A tryptophan lies on a strand of the target, a virulence factor domain-containing protein from Cellvibrionales, and offers its broad ring to a nanobody. Beside it are helices bearing both greasy and acidic side chains. All structures and binding outcomes here are computational estimates, not measurements.

Target sequence: MQKIEVFWRDIPAQILVKSGRVRGKVLLTHRFQAAIDRAAMRAGKGSSDDYLQDWRRVTSTIEGEGSPQALAQQFADAVEAAYSDADIKQLVAAKGLRVASA

Starting nanobody: QVQLQESGGGLVQPGGSLRLSCTASESIHMIIRYGWYRQISGKERELVARILFVGNYADYSDSVKGRFTITRDNTKNTVYLQMNSLKRGDTAVYYCNADILAEGGIDEIWGQGTQVTVSS

The predicted pose of the binder on its target:
């Protein structure tokens, strides 16, 4: 079973889980979507072509029980819980790039 | 594979309005941008409008700014083109397209097109 995390730069956007032909997907809430807009604006992206270059996928193999949709929702809920509004504000100020704490 | 299905084309008088719709099939690949292009007879296919799947950023060609509006409804996997104040020069085949984030990078997917004819 695979988990696919979609980002614009380092800002999470979507979680997908697939098992064979069965899939689930969850779009993260509006605060993440607004953060992508604001970060891209700060980065000086002049067209939607420029924005496309910063989209990326991270794929991992996972083990779990339940439907792909239920798992996708669980992972999305975990991302929502892990990012405070302050964390998102910092991502926006950094133009969508995560600042290493070490 | 993502498939795109357009609807809403037809015949309209100058100054009239049409609304085009395009529905994307379910896919494992994320759509990251929708677009509308057109091909005027005897010319190259040209951009009309594009909108990001996430956020509100949209591009318009200069020839349609202020007359056409692109919108989307992500709960229906659907993109729309509202065309107002239509002119004879807007007569074309209109194509829906989408950029998808596939395993090998960004792929472009096209619909079959829908005819819009502006004539009296």

Numbering is sequential along each chain, with no antibody scheme. The tryptophan is target Trp55, initially touched by all three of the binder's CDR loops. Each mutant is compared with its parent, the best design so far.

## E26R, S27F and D59N

This mutant is predicted to lose affinity. In CDR1, binder Glu26 forms a salt bridge with target Lys25, whereas Arg26 and Phe27 find no lasting partner. In CDR2, Asn59 remains marginal. Placing a positive charge near a lysine is a plausible cause, though the mutations are not separated. The parent stays.

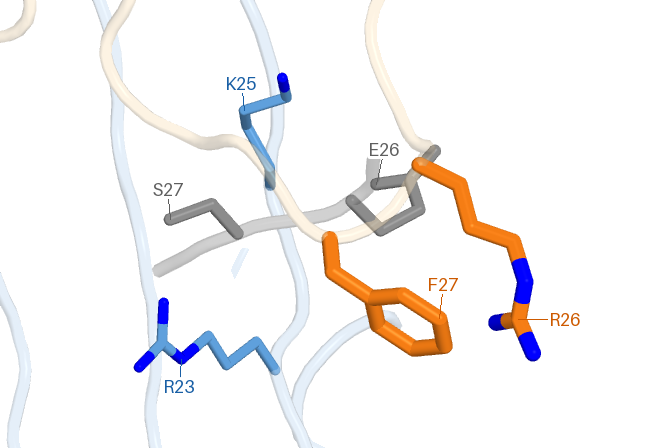
E26R and S27F near target Arg23 and Lys25, with old side chains gray, new ones orange and target residues blue. The close-ups each come from a single predicted structure, whose polar contacts are dashed; the text counts only contacts that most of the models share.

## I32V

Compared with the parent, the I32V binder shows essentially no change in predicted affinity. This CDR1 residue rests against target Leu52 and Trp55, and valine, one carbon smaller, still reaches both. Ile32 is retained.

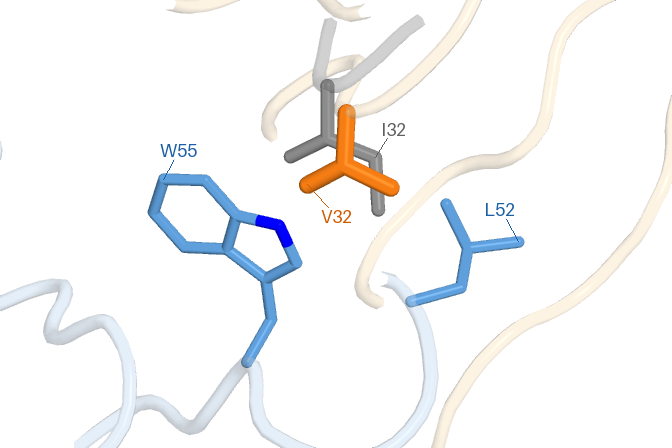
I32V beside target Leu52 and Trp55.

## Y57F

Y57F is computed to be neutral for binding. Binder Tyr57, in CDR2, hydrogen-bonds to the backbone of target Gly46. Phenylalanine loses that bond but still lies against target Ser47 and Ser48, suggesting that the hydroxyl adds little. The parent is unchanged.

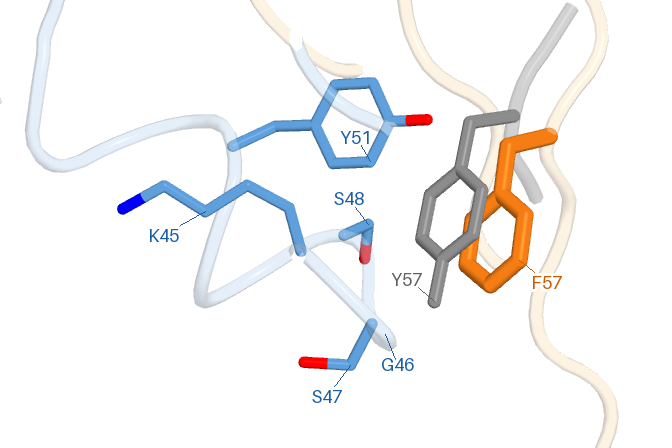
Y57F by the target's Lys45 to Ser48 segment and Tyr51.

## I32L, Y57F and E103L

Together, these mutations make little difference to modelled binding. Binder Leu32 and Phe57 preserve the nonpolar contacts. In CDR3, replacing Glu103 removes a salt bridge with target Lys18, and leucine only grazes target Arg57. The bridge appears dispensable in this combination, which is not adopted.

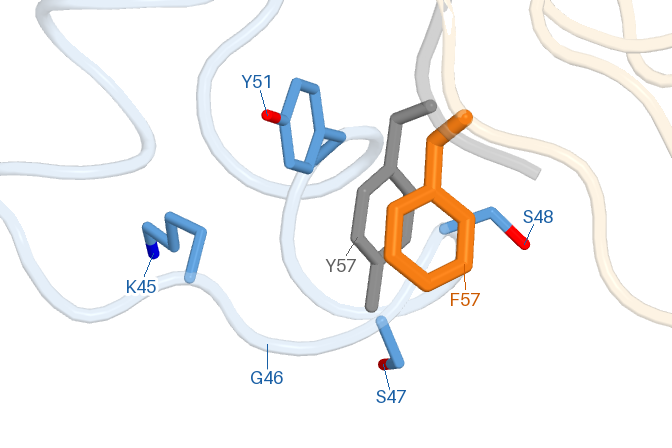
Y57F in the triple mutant, near target Gly46, Ser47 and Ser48.

## I28G, M30L and L101V

Applied to this binder, the trio is predicted to be beneficial. In CDR1, Gly28 gives up isoleucine's contact with target Arg23, while Leu30 keeps target Gln14 and Trp55 but releases Val6. In CDR3, Val101 picks up that valine and stays against target Trp55 and Arg57.

Hydrogen bonds also appear from binder Ile32 to target Tyr51, and from binder Arg33 and Arg50 to the backbone of target Ser48 and Ser47, respectively. Smaller side chains may let the loops settle, but no single mutation can be credited. This mutant becomes the parent.

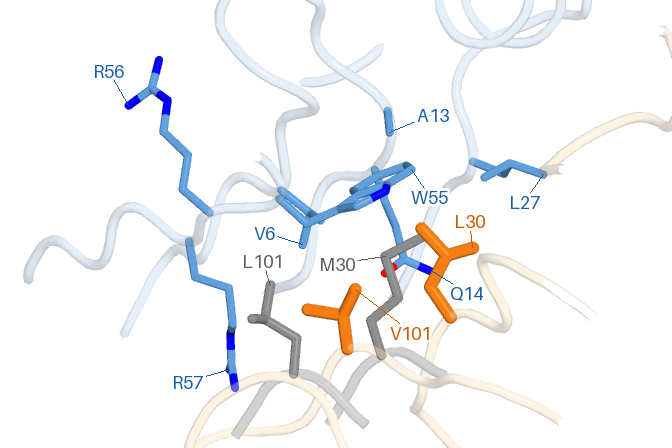
M30L and L101V around target Val6, Gln14, Trp55 and Arg57.

## N56L

In the N56L mutant, predicted recognition of the target is better. Binder Asn56, in CDR2, touches only target Asp37. Leucine preserves the backbone hydrogen bond to it and also covers target Ala34 and Arg38. A helix face of methyl and methylene groups probably suits a hydrocarbon better than an amide. Leu56 is carried forward.

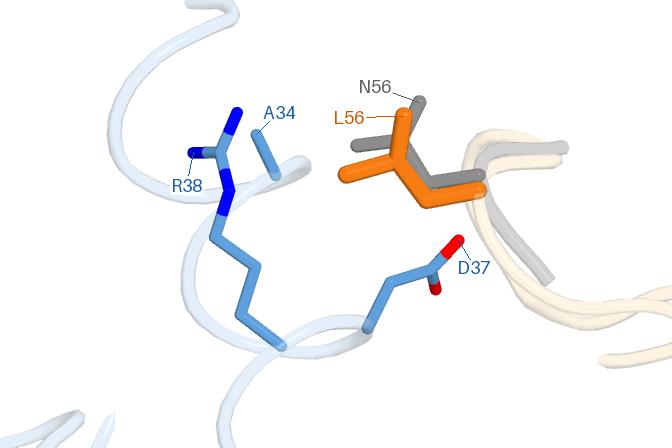
N56L against target Ala34, Asp37 and Arg38.

## G28T, L30N and R50S

This mutant is expected to lose much of the parent's affinity. It cannot be placed reliably on the target, so its contacts are unknown. Binder Asn30 substitutes a polar group for the leucine beside target Trp55, Ser50 shortens the arginine that bonds to target Ser47, and Thr28 restricts a flexible position. Any could contribute, and none is kept.

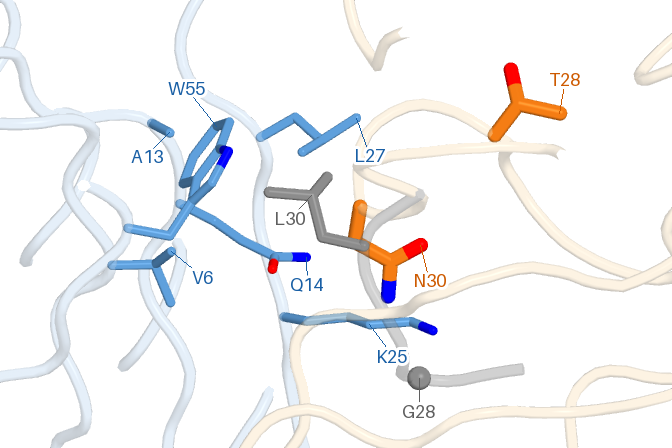
L30N and G28T with target Gln14, Lys25 and Trp55.

## G55R

Relative to the parent, the G55R binder shows a loss of computed affinity. Binder Gly55, in CDR2, bonds to target Asp37 through its backbone. Despite its complementary charge, arginine makes only glancing contact, and the bonds from both binder positions 55 and 56 disappear. The loop probably needs glycine's small size or backbone freedom. Gly55 stays.

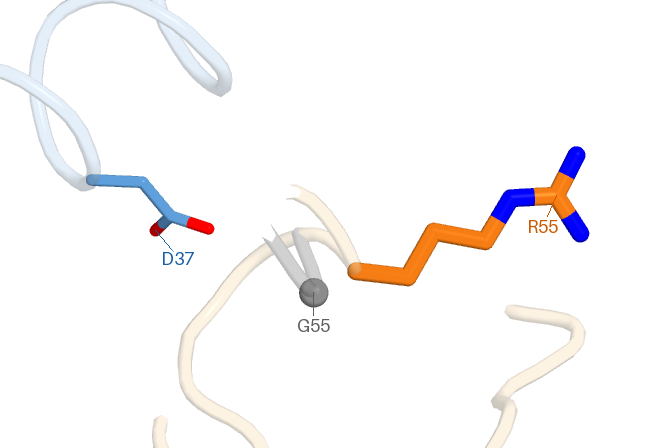
G55R next to target Asp37.

## L52I

L52I is favorable for predicted binding. Binder Leu52, in CDR2, touches target Gly46 and Tyr51. Isoleucine keeps both and adds Asp37, while binder Tyr57 gains contact with target Ser47. Since the two side chains are isomers, the benefit presumably comes from shape. The mutant is the new parent.

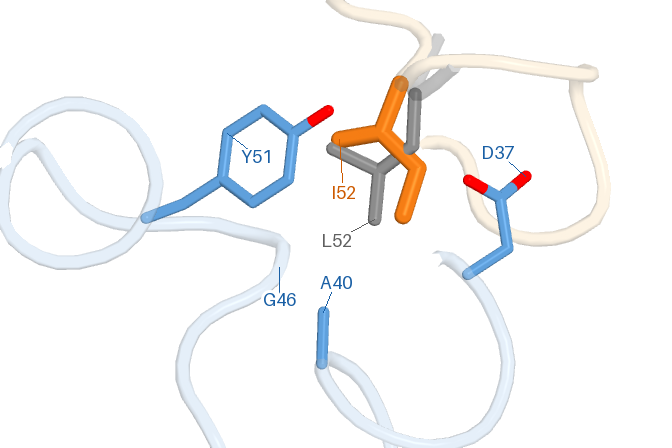
L52I among target Asp37, Ala40, Gly46 and Tyr51.

## L30F, R33K and D59L

This combination amounts to a large predicted loss. Binder Phe30 reaches beyond target Trp55 to Val6, Ala13, Gln14 and Leu27, and Leu59 still touches target Ser47. Lys33 preserves the salt bridge with target Asp49 but lacks arginine's bond to the Ser48 backbone. Binder Phe53 also loses its backbone bond to target Asp37. Broader contact in CDR1 may come at the expense of CDR2's fit. The parent stands.

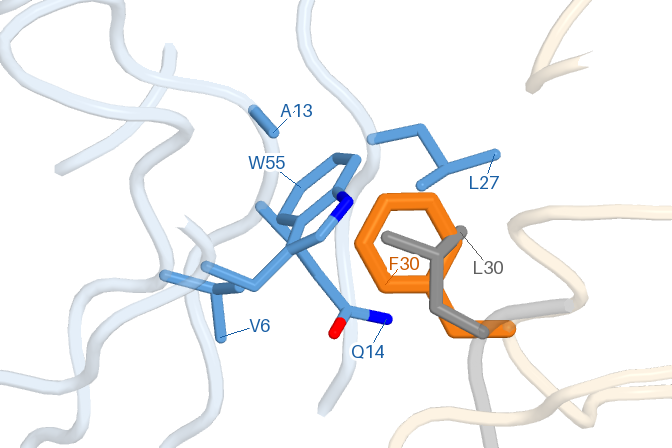
L30F among target Val6, Ala13, Gln14, Leu27 and Trp55.

## Y57T

On this parent, Y57T is predicted to be detrimental. Binder Tyr57 now spans target Met41, Gly46 and Ser47, whereas threonine reaches only Gly46, and binder Phe53 loses its bond to target Asp37. With phenylalanine tolerated earlier, the ring seems to be what matters. Tyr57 is retained.

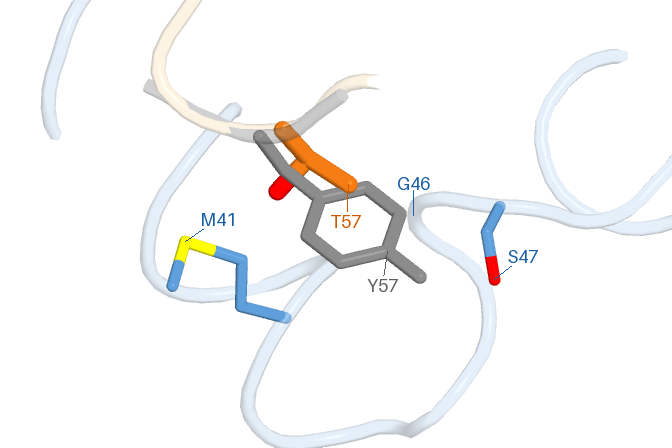
Y57T near target Met41, Gly46 and Ser47.

## H29V, I32L and V54L

In this mutant, modelled recognition is poorer. Binder position 29 stays clear of the target, and Leu32 keeps isoleucine's partners. Leu54, in CDR2, extends to target His30 and Ala34, but binder Leu30 and Val101 both leave target Trp55. Extra bulk against the helix may lever the binder off the tryptophan. The mutations are discarded.

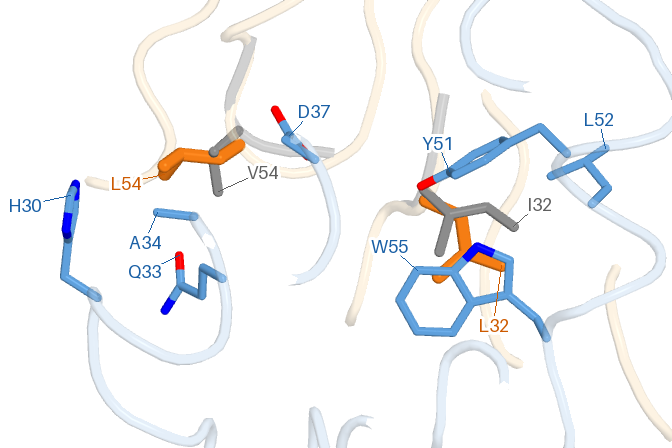
V54L and I32L with target His30, Gln33, Ala34, Leu52 and Trp55.

## H29V

The H29V mutant is expected to keep the parent's affinity. Binder His29 has no stable partner, and valine merely brushes target Lys25. Binder Phe53 loses a bond to target Tyr51 without evident cost. The preceding loss therefore more likely involves V54L or I32L. His29 stays.

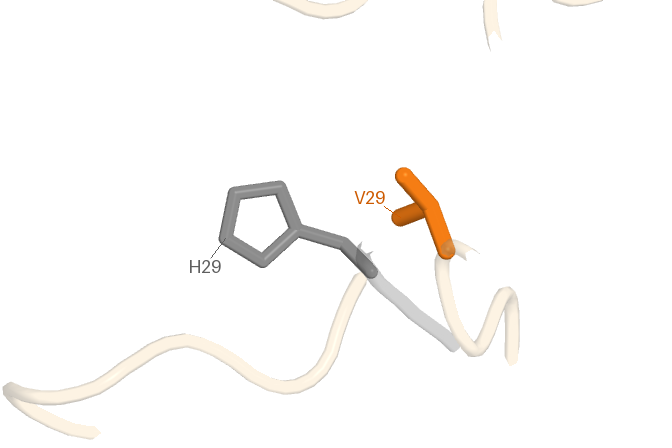
H29V, with no target residue close enough to be drawn.

## R33I

Against the parent, the R33I binder shows lower predicted affinity. Binder Arg33, in CDR1, pairs with target Asp49, bonds to the Ser48 backbone and leans on Leu52. Isoleucine touches target Tyr51 and Leu52 but supplies neither polar interaction, and binder Arg50 loses its bond to target Ser47. Nonpolar contact seems a poor substitute here, and Arg33 remains.

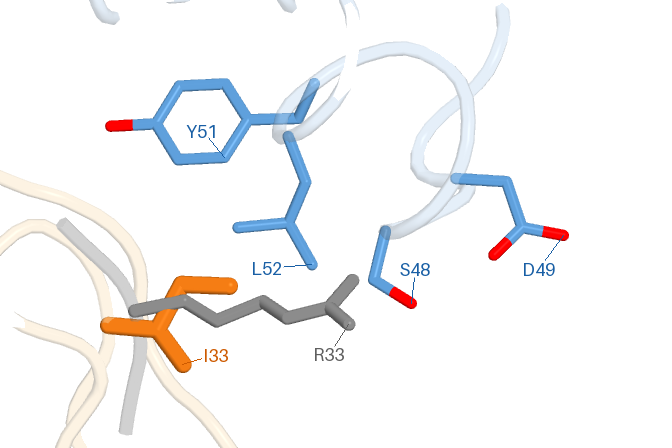
R33I beside target Ser48, Asp49, Tyr51 and Leu52.

## I52Y

I52Y is strongly unfavorable for computed binding. The mutant yields no trustworthy bound structure, so contacts cannot explain the result. A tyrosine ring may simply be too large for the space between target Asp37, Gly46 and Tyr51. Binder Ile52 is kept.

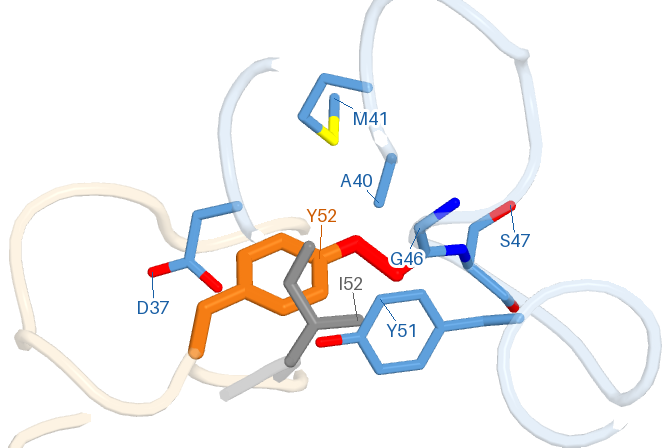
I52Y with target Asp37, Ala40, Gly46 and Tyr51.

## G55N, L56V and Y57K

Taken together, these CDR2 mutations are a large loss for predicted binding. Binder Asn55 and Val56 lack the parent's backbone bonds to target Asp37. Val56 also trades target Ala34 and Arg38 for Met41, and Lys57 only skims the surface that tyrosine covers. The changes echo earlier results at these positions, though their shares are unknown. The parent stays.

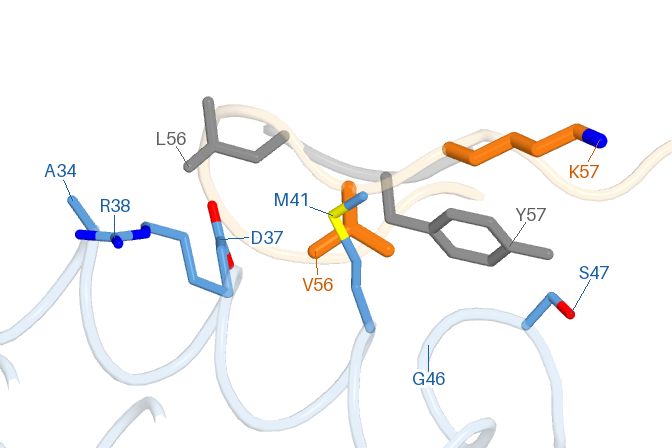
L56V and Y57K near target Ala34, Asp37, Arg38, Met41, Gly46 and Ser47.

## What the target asks of a binder

The best design carries I28G, M30L, L52I, N56L and L101V, and is predicted to bind far better than the start, with a confidently modelled interface.

Final nanobody: QVQLQESGGGLVQPGGSLRLSCTASESGHLIIRYGWYRQISGKERELVARIIFVGLYADYSDSVKGRFTITRDNTKNTVYLQMNSLKRGDTAVYYCNADIVAEGGIDEIWGQGTQVTVSS

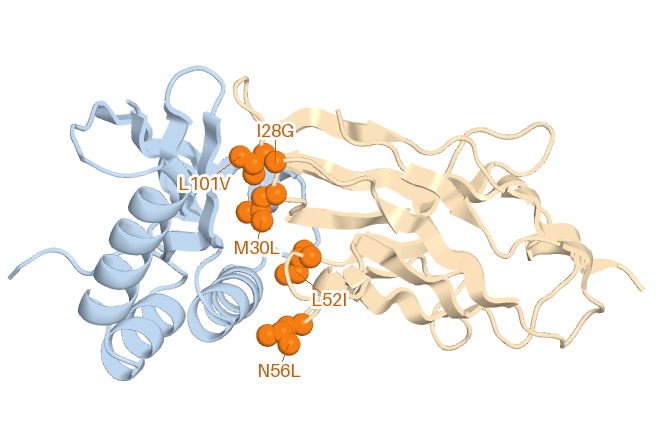
The final complex, with the target pale blue, the binder pale orange and side chains that differ from the start as orange spheres.

The predictions favor nonpolar cover for target Trp55, supplied by the binder's aliphatic Leu30, Ile32 and Val101 and its aromatic Phe53. They also favor a CDR2 whose backbone, from Phe53 to Leu56, hydrogen-bonds to target Asp37. That loop does best with isoleucine at 52, glycine at 55, leucine at 56 and an aromatic ring at 57. Binder Arg33 and Arg50 provide polar links to the target's Ser47 to Asp49 segment, while binder position 29 and the Tyr57 hydroxyl appear to matter little.

The models argue against a bulky ring at binder position 52, replacing Gly55, shrinking the side chain at 57 or removing the charge at 33. Larger residues at 30 and 54 are also suspect, although tried only in combinations: both touch more of the target, in mutants predicted to bind less well.